A binding site made mostly of loops poses a mixed chemical problem: aromatic rings, charged side chains and bare peptide groups lie close together, and a binder must make up for the water it strips from the polar ones. The site considered here, on glutathione peroxidase, was of this kind, and the binder was a nanobody. Nothing was tested at the bench, so all structures and effects on binding are model predictions.

Target sequence: MHARWLTLPLLALAAATSSWAADCPALLQGSLPELRGKEQIDLCQRFAGKPLVVINTASYCGFASQFEGLEETYKDYRKQGLEMLGVPSNDFKQEDADSEKTAKVCYANYGVTFTMTKTQAVRGKDAIPMFVELARQSSAPKWNFYKYVVDRKGKVIGNFSSLTKPDDPAFRAAIDKAIASQP

Starting nanobody: EVQVVESGGGLVQPGGSLRLSCAASGFNSIGIETITAWYRQAPGNQHERVAIIMPLGDTDYRDSVKGRFTISRDNAKNTGYLQMNSLKSEDTAVYYCATILLRIRSPEPPKEYWGQGTQVTVSS

A model of the two together, with the target as the first chain:
Amino acid sequence: MHARWLTLPLLALAAATSSWAADCPALLQGSLPELRGKEQIDLCQRFAGKPLVVINTASYCGFASQFEGLEETYKDYRKQGLEMLGVPSNDFKQEDADSEKTAKVCYANYGVTFTMTKTQAVRGKDAIPMFVELARQSSAPKWNFYKYVVDRKGKVIGNFSSLTKPDDPAFRAAIDKAIASQP
Amino acid sequence: EVQVVESGGGLVQPGGSLRLSCAASGFNSIGIETITAWYRQAPGNQHERVAIIMPLGDTDYRDSVKGRFTISRDNAKNTGYLQMNSLKSEDTAVYYCATILLRIRSPEPPKEYWGQGTQVTVSS
Repeated sequence: MHARWLTLPLLALAAATSSWAADCPALLQGSLPELRGKEQIDLCQRFAGKPLVVINTASYCGFASQFEGLEETYKDYRKQGLEMLGVPSNDFKQEDADSEKTAKVCYANYGVTFTMTKTQAVRGKDAIPMFVELARQSSAPKWNFYKYVVDRKGKVIGNFSSLTKPDDPAFRAAIDKAIASQP
Repeated sequence: EVQVVESGGGLVQPGGSLRLSCAASGFNSIGIETITAWYRQAPGNQHERVAIIMPLGDTDYRDSVKGRFTISRDNAKNTGYLQMNSLKSEDTAVYYCATILLRIRSPEPPKEYWGQGTQVTVSS
């Protein structure tokens, strides 16, 4: 006599939550200052797993009218998940040291809505890590308005010179391929 | 006043070589304010850039010609060149030289000056 108490231990099935923040491509390591304001762009948080176009820009370059076509391309593809990052640079001596003047050109004059950083080095020994990795996978920019199409895994799948307009079929085909890529 | 004239095209057997020239006249300067590019158009209608030389001397090539073609420029002669080695039948096209005038530290758009083309035929 006395006490058949079977205490069943409650098996809490802890579902292992997969961390999706972990594997950041080398291209997206670190942060860059946003062109307007004091914000830092965490490159991994903003761009990891997304199709991405990276462009080294200059406000006073003869190619600066490409900002309009880049904005049109961005708007055509943004609903499909395309991200676009403009990185102003004075490495070809056609950019302003004053970021407020650069912001006026990009935002007020050309109506750019895609992400822009403050002026950075994009070639040579002082190149930011993003551009060191772009150069490793393809080549460093050889003038202003080079365009790098990057797939969802951070692989460069297209490198387009200053002479490639934003509406160029080969450039847009590379974007389509980046969008179709797997994370 | 500004003219770009290609020369040096012709008929060549597979594996042969040709050197194209791009004479640019009417320019105040070439090199530091210009891009020189070679384009080609084959029958079947794909206009494609073959090679480019940037104002600071950096070059780039279409993958299909890399290692076989060399772009260069003689700024004293206002003349660009395309050395084409190990030619293949698929290199058959009209080749165009473009000289693109930049305005350094200006947002003014580039001016493009094109030649009329020179035929390259690679045939056994």

Residues are numbered sequentially along each chain, not by an antibody convention.

## Design 1: E33L

The change E33L replaced the binder's Glu33, a CDR1 residue with no lasting contact with the target. With E33L in place, the binder was predicted to outperform the starting design by a wide margin, and the change was kept. Leu33 lay against target Trp143, which suggested that a nonpolar side chain suited the indole ring better than a carboxylate did. Elsewhere, binder Met54 and Arg105 gained contact with target Tyr146 and Tyr60, respectively, while binder Arg49 lost its packing against target Leu163.

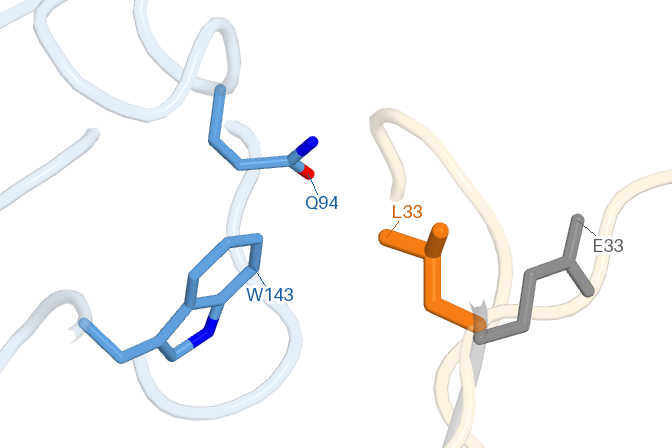
E33L near target Gln94 and Trp143, with the old side chain in gray, the new one in orange and target residues in blue. Only one of the repeated predictions is pictured each time, with dashes for its possible hydrogen bonds; the discussion ignores those that don't recur across predictions.

## Design 2: L102D

In CDR3, L102D put an acid in place of Leu102, which rested on target Phe63. The predicted effect was weaker binding, so leucine stayed. Asp102 formed a hydrogen bond to the backbone of target Gly62 but left the phenyl ring, apparently a poor trade.

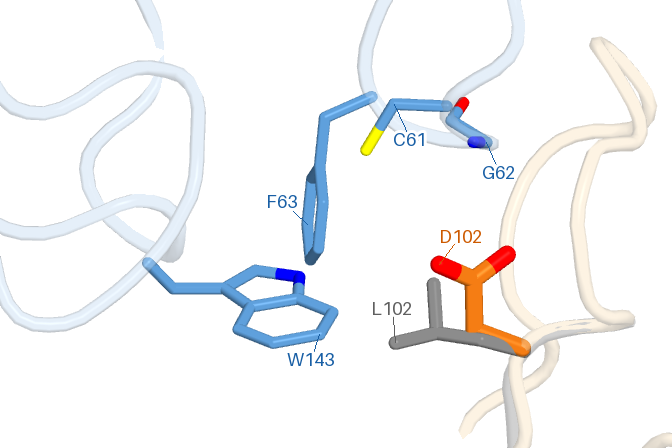
L102D beside target Gly62, Phe63 and Trp143.

## Design 3: L102I

L102I exchanged the same leucine on target Phe63 for its isomer. The L102I form was predicted to grip the target less tightly and was set aside. Ile102 still touched Phe63, so the contacts did not explain the loss; branching nearer the backbone may have fitted less well.

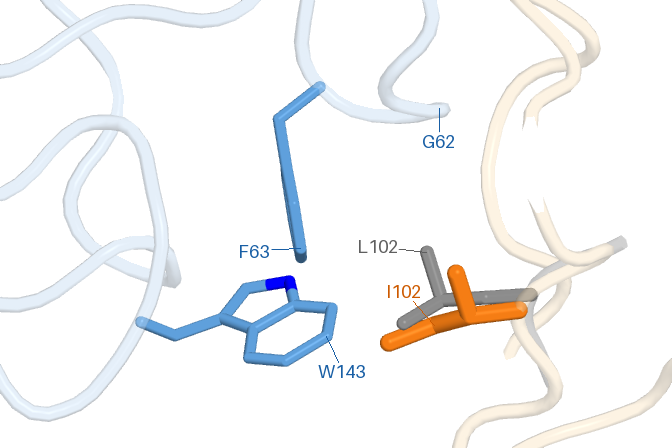
L102I beside target Gly62, Phe63 and Trp143.

## Design 4: L56D

L56D introduced a charge in CDR2, where Leu56 lay against target Trp143. In the model, the binder bearing L56D fell far below the best design so far and was dropped. It could not be placed reliably on the target, so no new contacts could be assigned. One plausible cause was the cost of removing water from a carboxylate beside the indole.

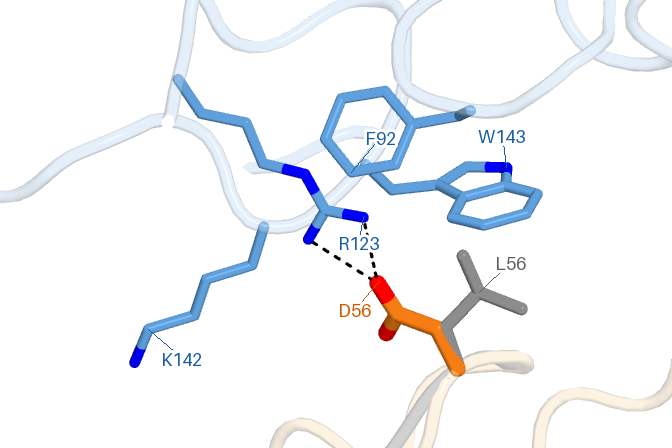
L56D with target Phe92, Arg123, Lys142 and Trp143.

## Design 5: R105T

R105T shortened CDR3 residue Arg105, which leaned on target Tyr60 and made a backbone hydrogen bond to target Gln94. With R105T in place, the binder was predicted to do far worse than the best design so far, and arginine was retained. Thr105 found no consistent partner, and neighboring Ser106 lost its main-chain hydrogen bonds with target Tyr60 and Gly62. The long arginine therefore seemed to help hold this stretch of CDR3 against the target.

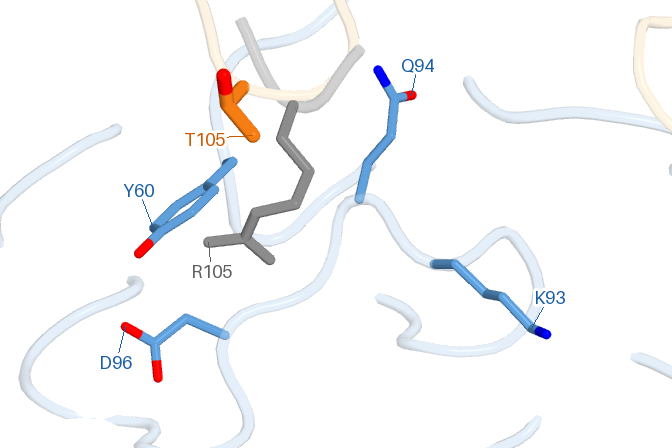
R105T with target Tyr60, Lys93, Gln94 and Asp96.

## Design 6: P110V

P110V replaced Pro110, a CDR3 residue in contact with target Gly62 and Phe63. The expected effect was stronger binding, and the change was carried forward with E33L. Val110 kept both contacts and added a main-chain hydrogen bond with Gly62, while binder Ser106 gained one with target Cys61. Unlike proline, valine has a backbone NH to donate, which may have helped the loops pair in this version of the binder.

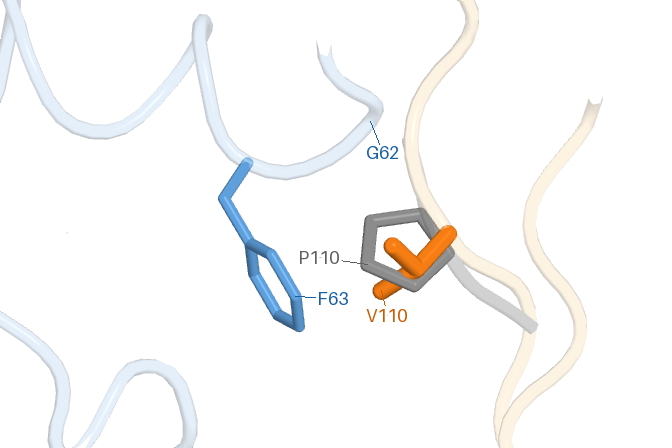
P110V next to target Gly62 and Phe63.

## Design 7: E108M

E108M removed the charge of Glu108 in CDR3, which only grazed target Gly62. The E108M form was computed to hold the target about as tightly as the best design so far and was not adopted. Met108 remained just as peripheral, presumably burying little of its nonpolar surface.

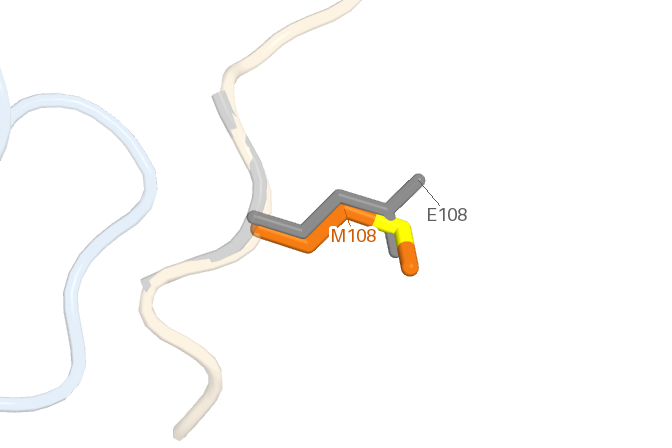
E108M, with no target residue near enough to be drawn.

## Design 8: E108T

E108T put a small polar residue in place of the same glutamate at the fringe of target Gly62. The binder bearing E108T was predicted to perform like the best design so far, so Glu108 stayed. Threonine also scarcely reached Gly62, consistent with a side chain that contributed little to the interface.

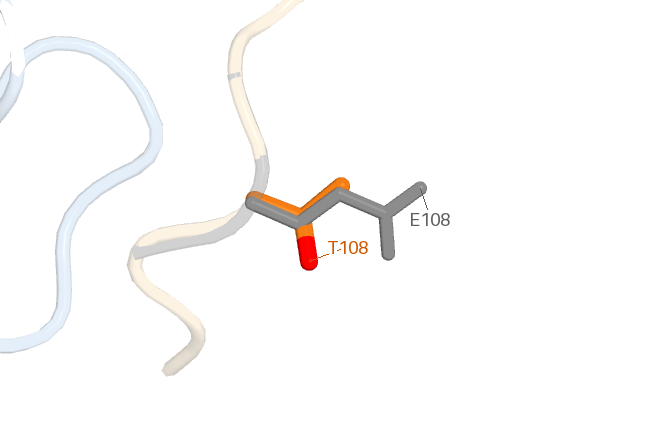
E108T, with no target residue within drawing range.

## Design 9: P107Q

P107Q replaced CDR3 residue Pro107, which brushed target Ser59 through Gly62 and Ala64. With P107Q in place, the modelled binder roughly matched the best design so far, and proline was kept. Gln107 hydrogen-bonded to the backbone of target Ser59 and lay against Tyr60, gains perhaps offset by the loss of proline's rigidity.

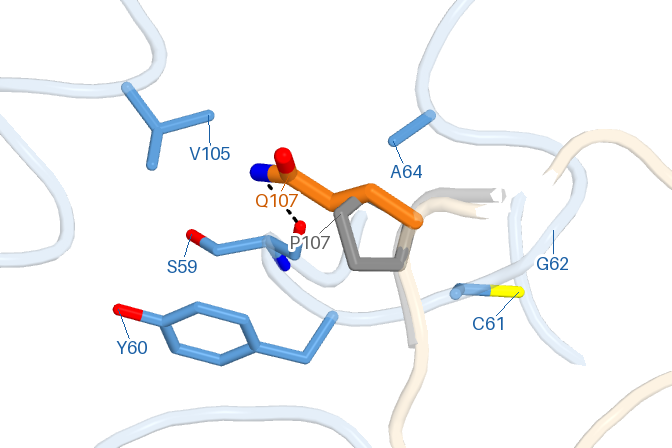
P107Q along target Ser59, Tyr60, Cys61 and Gly62.

## Design 10: L102Y

L102Y placed an aromatic ring where binder Leu102 met target Phe63. Binding was predicted to weaken, and the change was discarded. Tyr102 nevertheless touched target Gly62, Phe63 and Trp143 and hydrogen-bonded to Trp143. These added contacts did not account for the result, although the bulkier ring may have fitted less comfortably than leucine.

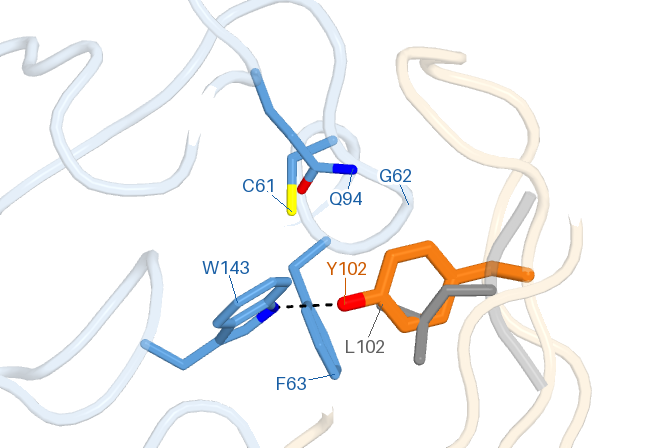
L102Y among target Gly62, Phe63, Gln94 and Trp143.

## Design 11: L56T

L56T substituted a smaller, hydroxyl-bearing residue for binder Leu56 on target Trp143. The L56T form was predicted to grip the target more tightly, making E33L+L56T+P110V the best design so far. Thr56 preserved the Trp143 contact, binder Asp60 gained packing against target Lys142, and binder Ile35 lost touch with target Leu163. A compact, uncharged side chain may have let CDR2 settle more closely.

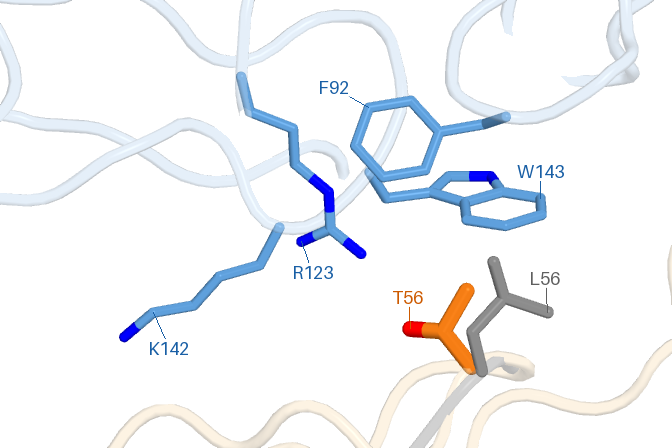
L56T with target Phe92, Arg123, Lys142 and Trp143.

## Design 12: T56D

T56D exchanged the binder's new threonine, resting on target Trp143, for an acid of similar size. The binder bearing T56D greatly underperformed the best design so far in the prediction, so Thr56 remained. Asp56 formed a salt bridge with target Arg123 but abandoned Trp143. Binder Arg49 also lost its hydrogen bond to target Thr164, and binder Asp60 its salt bridge with target Lys142. Together with L56D, this suggested that a carboxylate here unsettled the wider interface, even with a positive partner in reach.

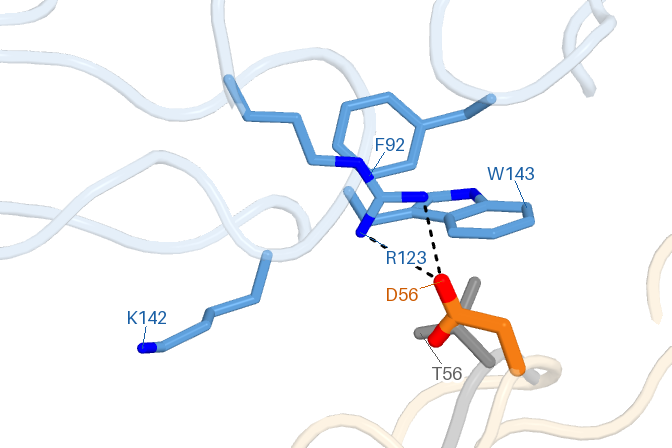
T56D with target Phe92, Arg123, Lys142 and Trp143.

## Design 13: V110P

V110P restored proline in place of binder Val110, which touched target Gly62 and Phe63 and paired with the Gly62 backbone. The computed effect was that binding became neither clearly stronger nor weaker, and valine was retained. Pro110 kept the packing but lost the hydrogen bond, while binder Arg105 gave up packing against target Gln94 and bonded to the backbone of target Lys93. That shift may have compensated; the advantage of valine in design 6 apparently depended on the rest of the binder, which now carried Thr56.

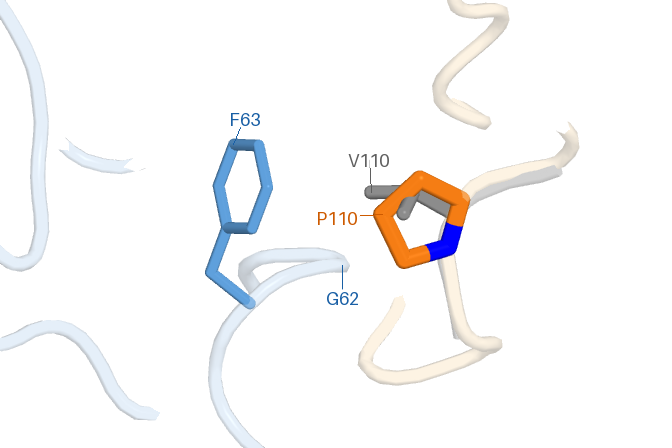
V110P next to target Gly62 and Phe63.

## Design 14: V110H

V110H brought an imidazole to the spot where binder Val110 met target Gly62 and Phe63. The V110H form was expected to bind about as tightly and was not taken forward. His110 kept the packing and main-chain pairing and made a further hydrogen bond to the backbone of Gly62, which binder Leu102 now also touched. The position seemed to accept quite different side chains.

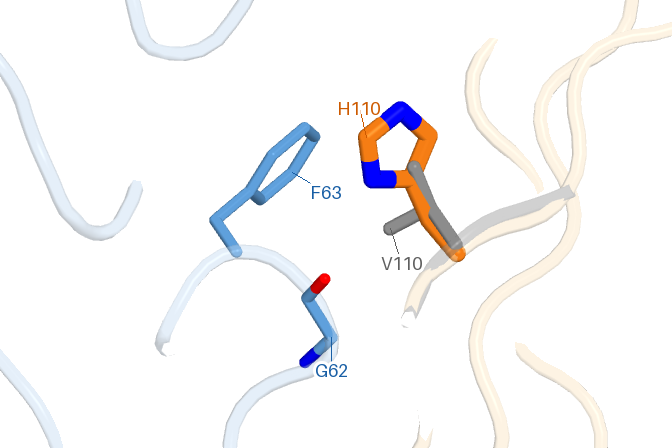
V110H next to target Gly62 and Phe63.

## Design 15: P107A

P107A trimmed binder Pro107, which by now sat against target Tyr60. With P107A in place, the binder was predicted to be on a par with the best design so far, and proline stayed. Ala107 only skimmed the target loop, and binder Arg105 lost its own Tyr60 contact, suggesting that packing on this ring was not essential.

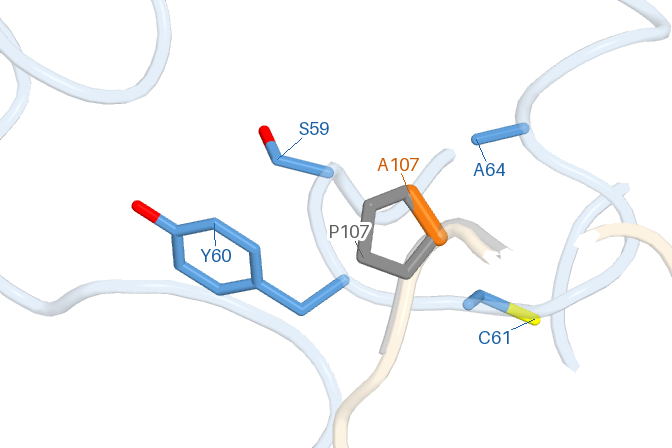
P107A along target Ser59, Tyr60, Cys61 and Ala64.

## Design 16: D60E

D60E lengthened CDR2 residue Asp60, which lay against target Lys142, formed a salt bridge with it and hydrogen-bonded to target Tyr146. Predicted binding was essentially unchanged, so aspartate was kept. Glu60 preserved these interactions and added packing against Tyr146, while binder Ile35 regained target Leu163. Either acid seemed able to reach the lysine.

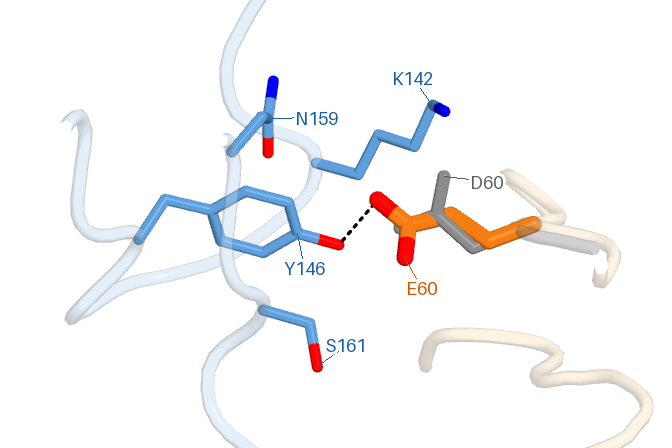
D60E near target Lys142, Tyr146, Asn159 and Ser161.

## Design 17: D60S

D60S removed the carboxylate with which binder Asp60 engaged target Lys142 and Tyr146. The D60S form was modelled as holding the target less tightly and was rejected. Ser60 offered only a hydrogen bond to Lys142, so the lost charge pairing and Tyr146 bond probably explained the decline.

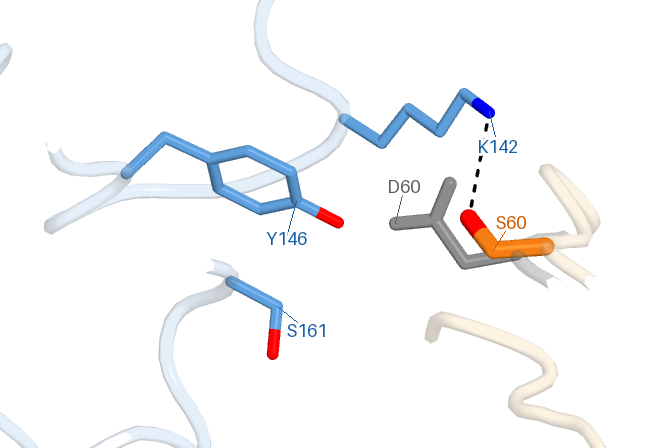
D60S near target Lys142, Tyr146 and Ser161.

## Final design and preferences of the site

The best design overall was E33L+L56T+P110V, which was predicted to bind far better than the starting nanobody.

Final sequence: EVQVVESGGGLVQPGGSLRLSCAASGFNSIGILTITAWYRQAPGNQHERVAIIMPTGDTDYRDSVKGRFTISRDNAKNTGYLQMNSLKSEDTAVYYCATILLRIRSPEPVKEYWGQGTQVTVSS

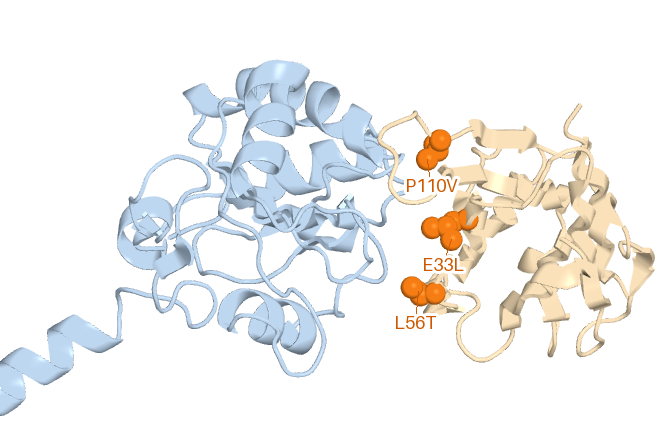
The whole final complex, with the target in pale blue, the binder in pale orange and the side chains that differ from the start as orange spheres.

The predictions favored uncharged side chains around the target's aromatic rings. Target Trp143 was best served by leucine at binder position 33 and threonine at 56, alongside Met54 and Pro55. Against target Phe63, leucine at binder position 102 did better than isoleucine, tyrosine or aspartate. Charge was favored at binder position 60, where either acid paired with target Lys142.

In CDR3, the predictions favored keeping Arg105 and the main-chain pairing of Ser106 with the target loop from Tyr60 to Gly62. Valine suited binder position 110, although histidine and proline did about as well once Thr56 was present, and positions 107 and 108 tolerated every change tried. The choices to avoid were an acid at binder position 33, 56 or 102, threonine at 105 and serine at 60. An added hydrogen bond or salt bridge was not enough by itself to improve predicted binding, least of all when it replaced contact with an aromatic ring.